Design review: a nanobody against the PRC barrel domain of RimM

The target, the PRC barrel domain of Thermobifida fusca ribosome maturation factor RimM: PDEFHDHELIGLRVETVDGEAVGEVVDVLHHAQDMLVVSGEKGSEVLVPFVRELVPDVDTAAGRVVIDPPPGL

The starting nanobody: QVQLVESGGGLVRTGGSLRLSCAASGSIDSGYLFKWYRQAPGLQREWIATIFSSGRAHYASSVEGRFTGSRENEETVYLYLNNLEPEDTAVYYCEVRNIYNGVSYWGQGTQVTVSS

Here is the predicted structure of the unmutated complex.
């Protein structure tokens, strides 16, 4: 995360741009690119690359991250 | 190759507590998660907890508030089972999964039996 420390992102709720709930950020991985680990329902996990195109908004005051997954993911 | 060993199961009375452990042998790094499952006779295996490399843990609603997961180090996790009820009787399994490629390794399971 270029503008955020990992601990500022962990715990934020994750929604799509349409307002659909996805889950919660539970980890940030720093390998080939920065990745948000999002934990959803029933023990599911989704990796979201932490780039502006896929994560257009991060609002730590509101406790929210907005993602914009491409159609047909 | 990763091998997992669960331990800590046993017989306990209702209201009792147990600590399960899952120890991985082999190379494990921050790209691996630990997951706990249980399977009671005649039922499907149920996810109950995930422990992330961050140390954060998430739980199924059926156990939240009673079970606590913790990570001792990169290769070992615990699951503290508190306020046990007969419905918690099951074989408890540990899975470690590489989050990037989805490859999983499983332990043999450890039996937990809760008597009334």
């Amino acid at each position: 995360p270029d503008e955020f420390h990992d601990h500022e992102l962990i715990g934020l709720r994750v929604e799509t741009v349409d307002g659909e709930a996805v889950g919660e950020v539970v980890d940030v991985l720093h390998h080939a690119q920065d990745m948000l680990v999002v934990s959803g329902e029933k023990g599911s996990e989704v990796l979201v690359p932490f780039v502006r195109e896929l994560v257009p908004d991060v609002d730590t005051a509101a406790g929210r991250v907005v993602i914009d997954p491409p159609p047909g993911l | 190759q990763v091998q997992l060993v669960e331990s800590g199961g046993g017989l306990v009375r209702t209201g009792g507590s147990l600590r399960l452990s899952c120890a991985a042998s082999g190379s494990i790094d921050s790209g691996y998660l630990f997951k706990w499952y249980r399977q009671a006779p005649g039922l499907q295996r149920e996810w109950i907890a995930t422990i992330f490399s961050s140390g954060r843990a998430h739980y199924a609603s059926s156990v939240e508030g009673r079970f606590t997961g913790s990570r001792e180090n990169e290769e070992t996790v615990y699951l503290y089972l508190n306020n046990l009820e007969p419905e918690d009787t099951a074989v408890y399994y540990c899975e470690v999964r590489n989050i990037y490629n989805g490859v999983s390794y499983w332990g043999q399971g450890t039996q937990v039996t809760v008597s009334s």

The site lay mostly on strands of the target, where Val26, Leu29, Val37 and Leu47 offered hydrophobic surface among the acidic Glu24, Asp27 and Glu45, with Ile10 and His31 in loops. The nanobody met it with CDR1 (around positions 30–35), CDR2 (50–58), CDR3 (97–101) and framework Trp47. Numbering is sequential along each chain rather than by an antibody scheme. All structures and binding outcomes here were computed, not measured.

The first variant put aspartate in place of the nanobody's Ser30 and threonine in place of Phe52. Predicted engagement was comparable to the starting design, which remained the current lead. Thr52 gave up the ring's contacts with target Val37, Ser39 and Glu45 but hydrogen-bonded to the Val26 backbone, perhaps an even trade. Asp30, like serine, only grazed target Leu29.

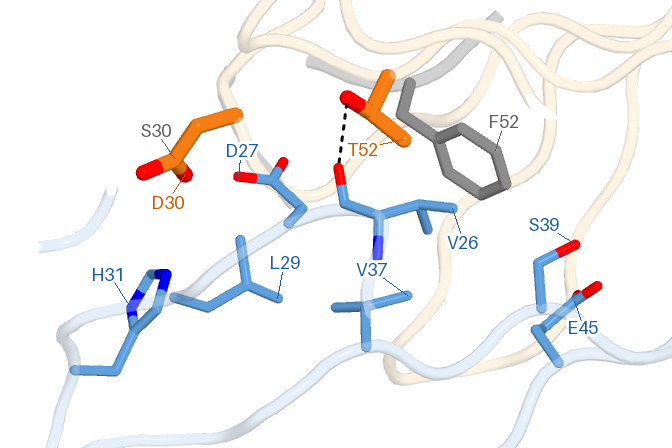
Threonine in place of Phe52 and aspartate in place of Ser30 near target Val26, Asp27 and Leu29, with old side chains gray, new ones orange and target residues blue. Throughout, dashed lines are the polar contacts of just the one model drawn; the description keeps to bonds found in a majority of the models.

Aspartate in place of Ser30, with phenylalanine in place of Tyr100, was predicted to be beneficial, and both were carried forward. Asp30 now rested against target Leu29 and hydrogen-bonded to His31. Phe100 kept tyrosine's contacts with target Leu29, His31 and Leu47, a largely nonpolar patch that may prefer a ring without a hydroxyl.

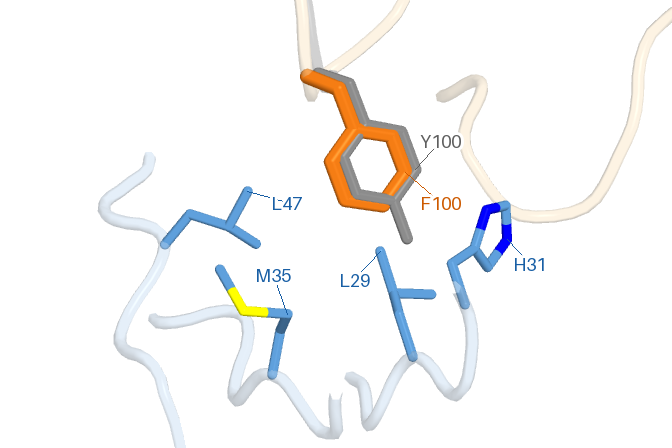
Phenylalanine in place of Tyr100, with target Leu29, His31, Met35 and Leu47.

With isoleucine in place of Leu33, alanine in place of Ile99 and aspartate in place of Phe100, modelled binding was far worse than the current lead's. No reliable pose emerged. Ile99 and Phe100 had covered target Leu29, Val37 and Leu47, which a methyl group and a carboxylate would probably do poorly.

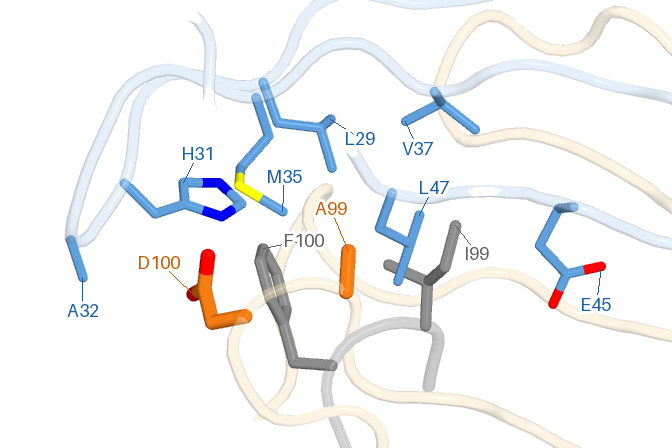
Aspartate in place of Phe100 and alanine in place of Ile99, with target Leu29, Val37 and Leu47.

Asparagine in place of Asp30 and threonine in place of Ile99 sharply reduced predicted engagement, again leaving the pose uncertain. Threonine is branched like isoleucine but smaller and polar, plausibly a poor match for target Val37 and Leu47. Losing Asp30's charge beside target His31 may also have mattered.

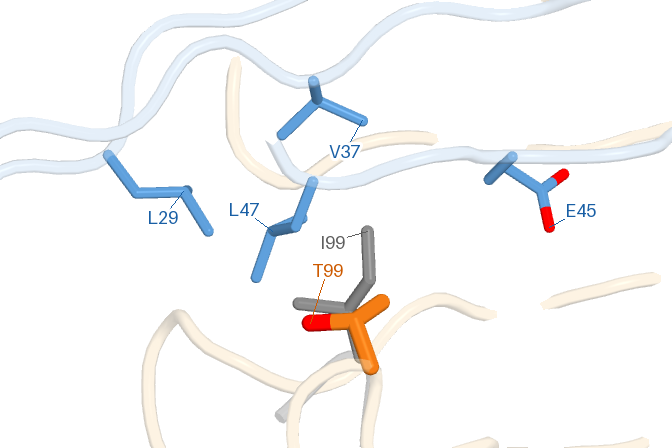
Threonine in place of Ile99, with target Leu29, Val37, Glu45 and Leu47.

Asparagine in place of Phe52 and tyrosine in place of Phe100 were together predicted to be detrimental. Asn52 bonded to the target's Val26 backbone but lacked the ring's broad packing, and the nanobody's Ser54 lost two hydrogen bonds. Tyr100 gained a bond to target His31 while leaving Leu47, possibly a poor exchange.

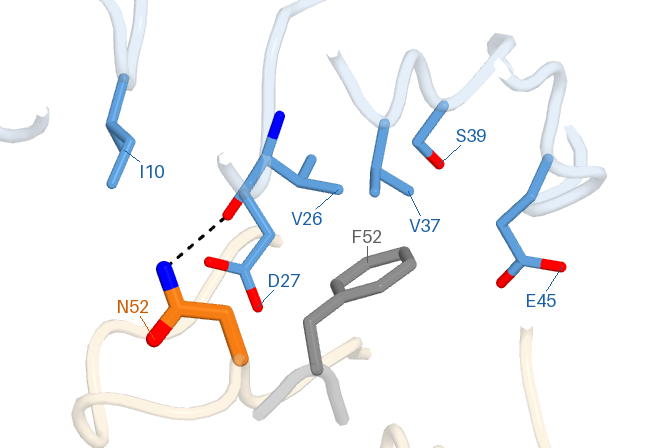
Asparagine in place of Phe52, with target Val26, Asp27, Val37 and Ser39.

Versus the current lead, threonine in place of Phe52 with tyrosine in place of Arg56 was expected to bind better, and both were kept. Tyr56 replaced a salt bridge to target Glu24 with a hydrogen bond and packed against Ile10, Gly11, Glu24 and Val26. Thr52 bonded to the target's Val26 backbone, while the nanobody's His58 gained contacts with target Ser39 and Gly40. Thr52's earlier neutral showing pointed toward Tyr56, though neither was tested alone.

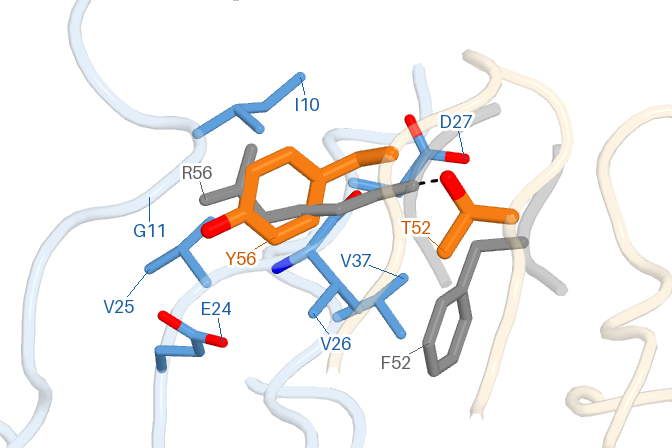
Tyrosine in place of Arg56 and threonine in place of Phe52, with target Ile10, Gly11, Glu24, Val26 and Asp27.

Glycine in place of Ser54, valine in place of Ala57 and threonine in place of Asn101 improved predicted engagement, and all three joined the current lead. The contacts did not explain why. Gly54 and Thr101 made no lasting contact, Val57 only brushed target Glu24, and Thr52 lost its backbone bond.

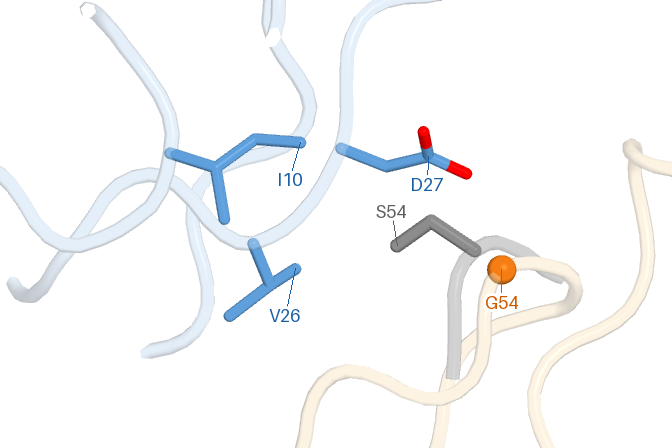
Glycine in place of Ser54, with target Ile10, Val26 and Asp27.

For modelled binding, isoleucine in place of both Thr50 and Val57 was strongly detrimental. Ile50 pressed against target Ser39, which threonine had hardly reached, and Ile57 made no stable contact. The nanobody's His58 lost its hold on the Ser39 backbone and Gly40, suggesting that the added bulk displaced it.

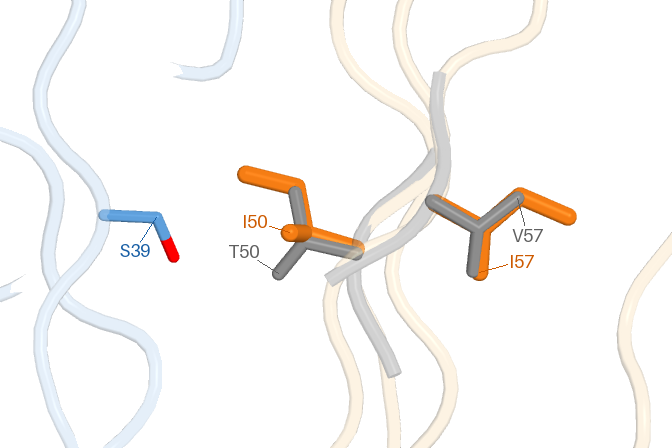
Isoleucine in place of Thr50 and Val57, with target Ser39.

Tyrosine in place of Leu33 and phenylalanine in place of Tyr56 were predicted to bind worse than the current lead. Tyr33 added contacts with target Asp27 and Val37 to leucine's with Glu45, but the nanobody's Asp30 and His58 each lost a hydrogen bond. Phe56 kept the packing yet had no hydroxyl for target Glu24, a possible further cost.

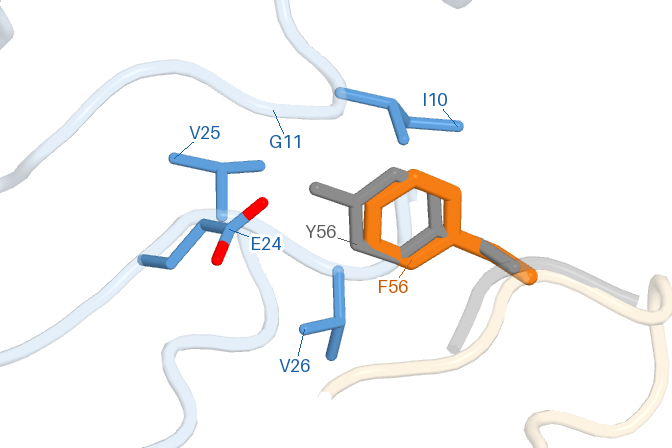
Phenylalanine in place of Tyr56, with target Ile10, Gly11, Glu24 and Val26.

Glutamine in place of Thr52 and arginine in place of His58 greatly reduced predicted engagement. Gln52 kept threonine's partners. Arg58 formed a salt bridge with target Glu24 and bonded to Ser39 and Gly40, but lost histidine's packing against Glu24, Val26 and Gly40. Close fit may have counted for more than charge pairing.

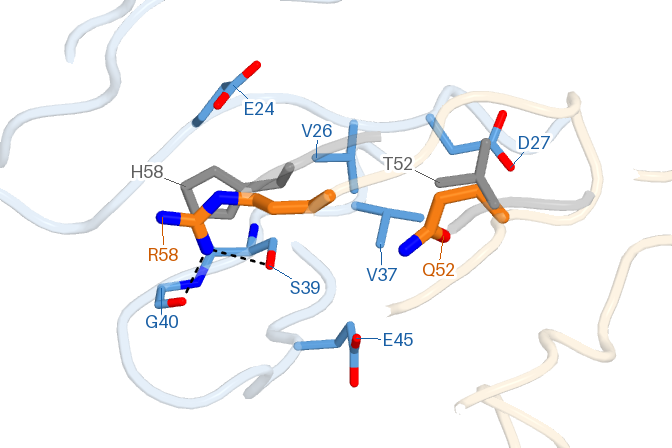
Arginine in place of His58 and glutamine in place of Thr52, with target Glu24, Val26, Asp27, Ser39 and Gly40.

Tyrosine in place of Leu33, serine in place of Thr50 and asparagine in place of Tyr56 were computed to be highly detrimental. Tyr33 again reached target Asp27 and Val37, while Ser50 stayed marginal. Asn56 scarcely met target Ile10 and Val26 and lost the Glu24 bond, so it was probably too short to replace the ring.

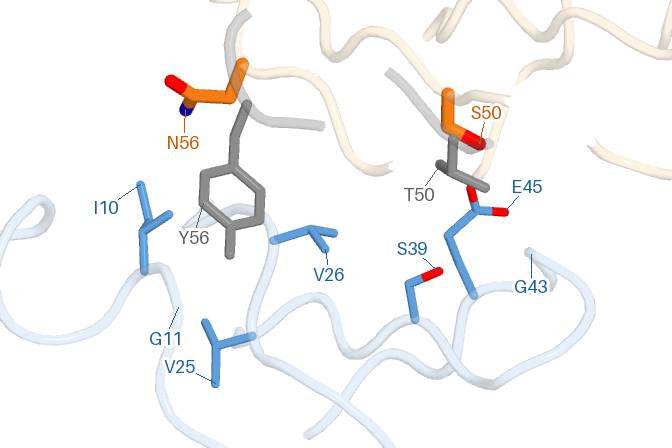
Asparagine in place of Tyr56 and serine in place of Thr50, with target Ile10, Val26, Ser39 and Glu45.

With arginine in place of Tyr56 and alanine in place of Ile99, expected binding fell far below the current lead's, and no dependable pose was found. Earlier designs had accommodated Arg56, so the likelier cause was the loss of Ile99's packing against target Val37, Glu45 and Leu47.

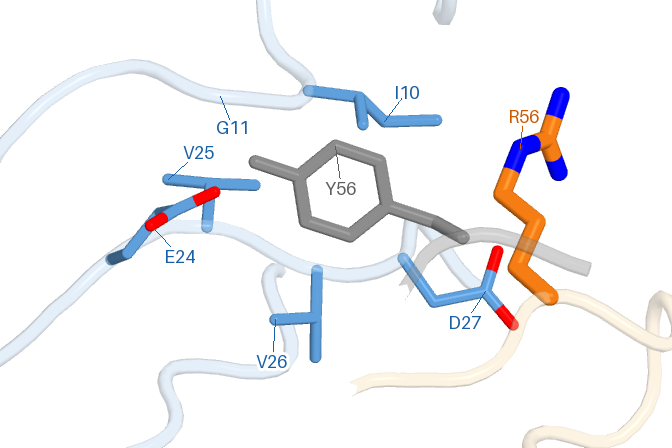
Arginine in place of Tyr56, with target Ile10, Gly11, Glu24 and Val26.

Tyrosine in place of His58 and leucine in place of Arg97 severely reduced predicted engagement and left the pose unresolved. Leucine could not reproduce Arg97's salt bridge to target Glu45, and tyrosine may have been too large for histidine's position against target Ser39.

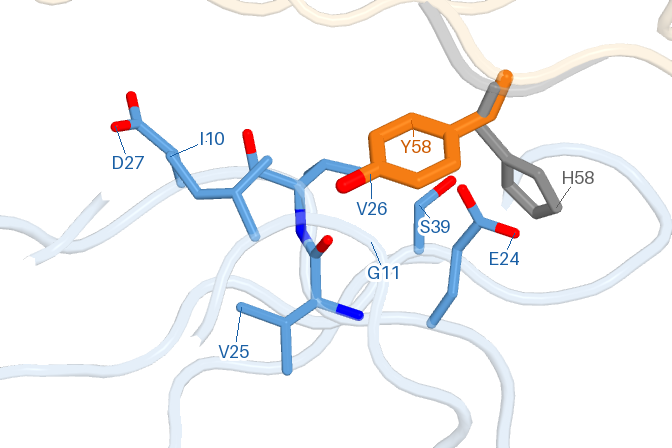
Tyrosine in place of His58, laid onto the earlier design's pose, with target Glu24, Val26 and Ser39.

Arginine in place of Leu33 and histidine in place of Phe100 were predicted to be very detrimental. Arg33 formed salt bridges with target Asp27 and Glu45. His100 bonded to target His31 but abandoned Leu29 and Leu47, and the new charge pairs apparently could not make up for that.

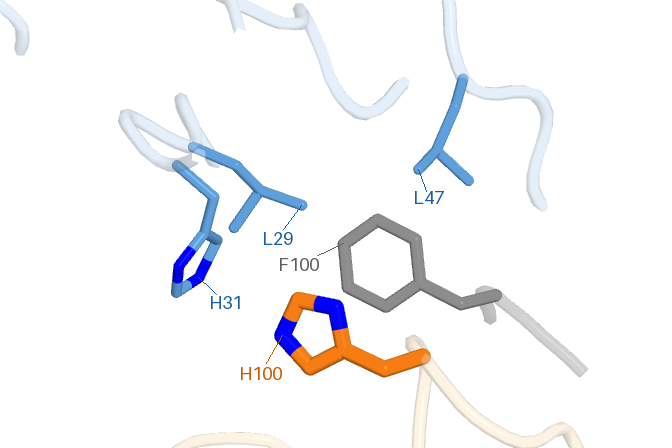
Histidine in place of Phe100, with target Leu29, His31 and Leu47.

Versus the current lead, asparagine in place of Asp30 with glutamine in place of Arg97 was modelled to bind far worse. Asn30 lost hold of target Leu29 and His31, and Gln97 only skimmed Glu45 where arginine had formed a salt bridge. Neutral amides seemed poor substitutes for one or both charges.

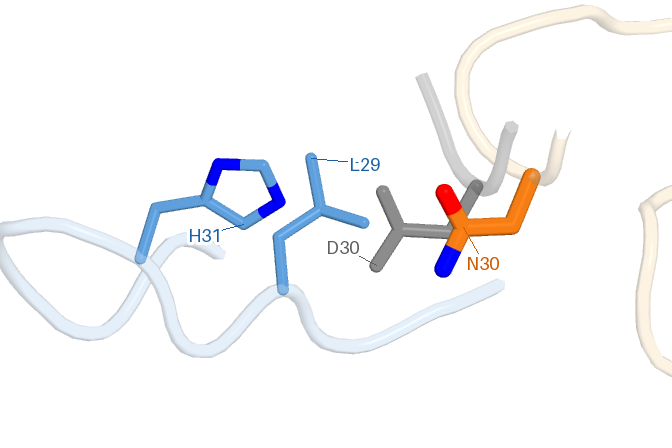
Asparagine in place of Asp30, with target Leu29 and His31.

Methionine in place of Thr52 and tyrosine in place of Phe100 reduced predicted engagement by a wide margin. Met52 reached no new partners. Tyr100 again left target Leu47 and bonded to His31, while the nanobody's Asp30 lost its own bond to that histidine, perhaps through competition.

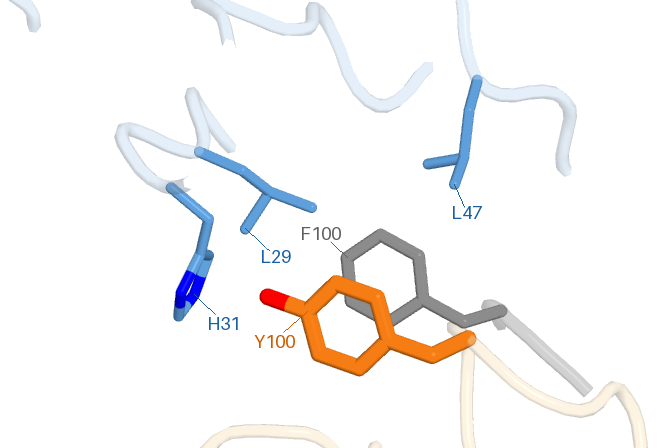
Tyrosine in place of Phe100, with target Leu29, His31 and Leu47.

The best design overall carried Asp30, Thr52, Gly54, Tyr56, Val57, Phe100 and Thr101. It was predicted to bind far better than the start, with moderate confidence in its modelled interface.

Its sequence: QVQLVESGGGLVRTGGSLRLSCAASGSIDDGYLFKWYRQAPGLQREWIATITSGGYVHYASSVEGRFTGSRENEETVYLYLNNLEPEDTAVYYCEVRNIFTGVSYWGQGTQVTVSS

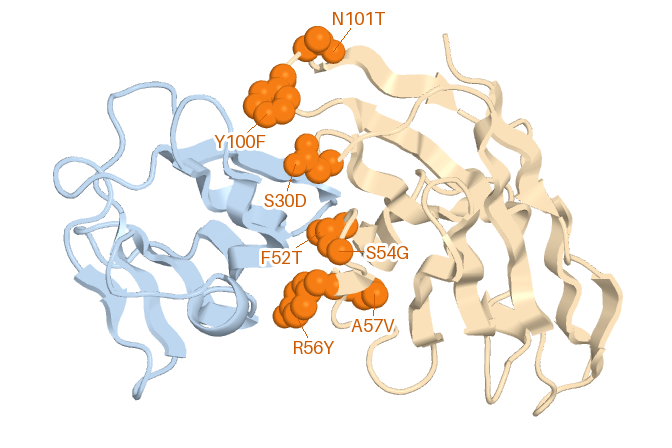
The whole final complex, with the target pale blue, the nanobody pale orange and side chains that differ from the start as orange spheres.

Edits always came in groups, so preferences at single positions remain inferences. The predictions favored hydrophobic cover from the nanobody's Ile99 and Phe100 over target Leu29, Val37 and Leu47, with Asp30 beside target His31. In CDR2 they favored a compact threonine at 52, a tyrosine at 56 that both packed and bonded to target Glu24, and histidine at 58 against target Ser39. Around target Glu45, the favored designs kept Leu33 and the positive charges of Arg97 and Lys35, though Lys35 was never varied.

The predictions argued against small or polar residues at nanobody position 99, polar ones at 100, removing the charge at 30 or 97, and extra bulk at 33, 50 or 58. New salt bridges to this acidic target did not rescue variants that gave up close packing.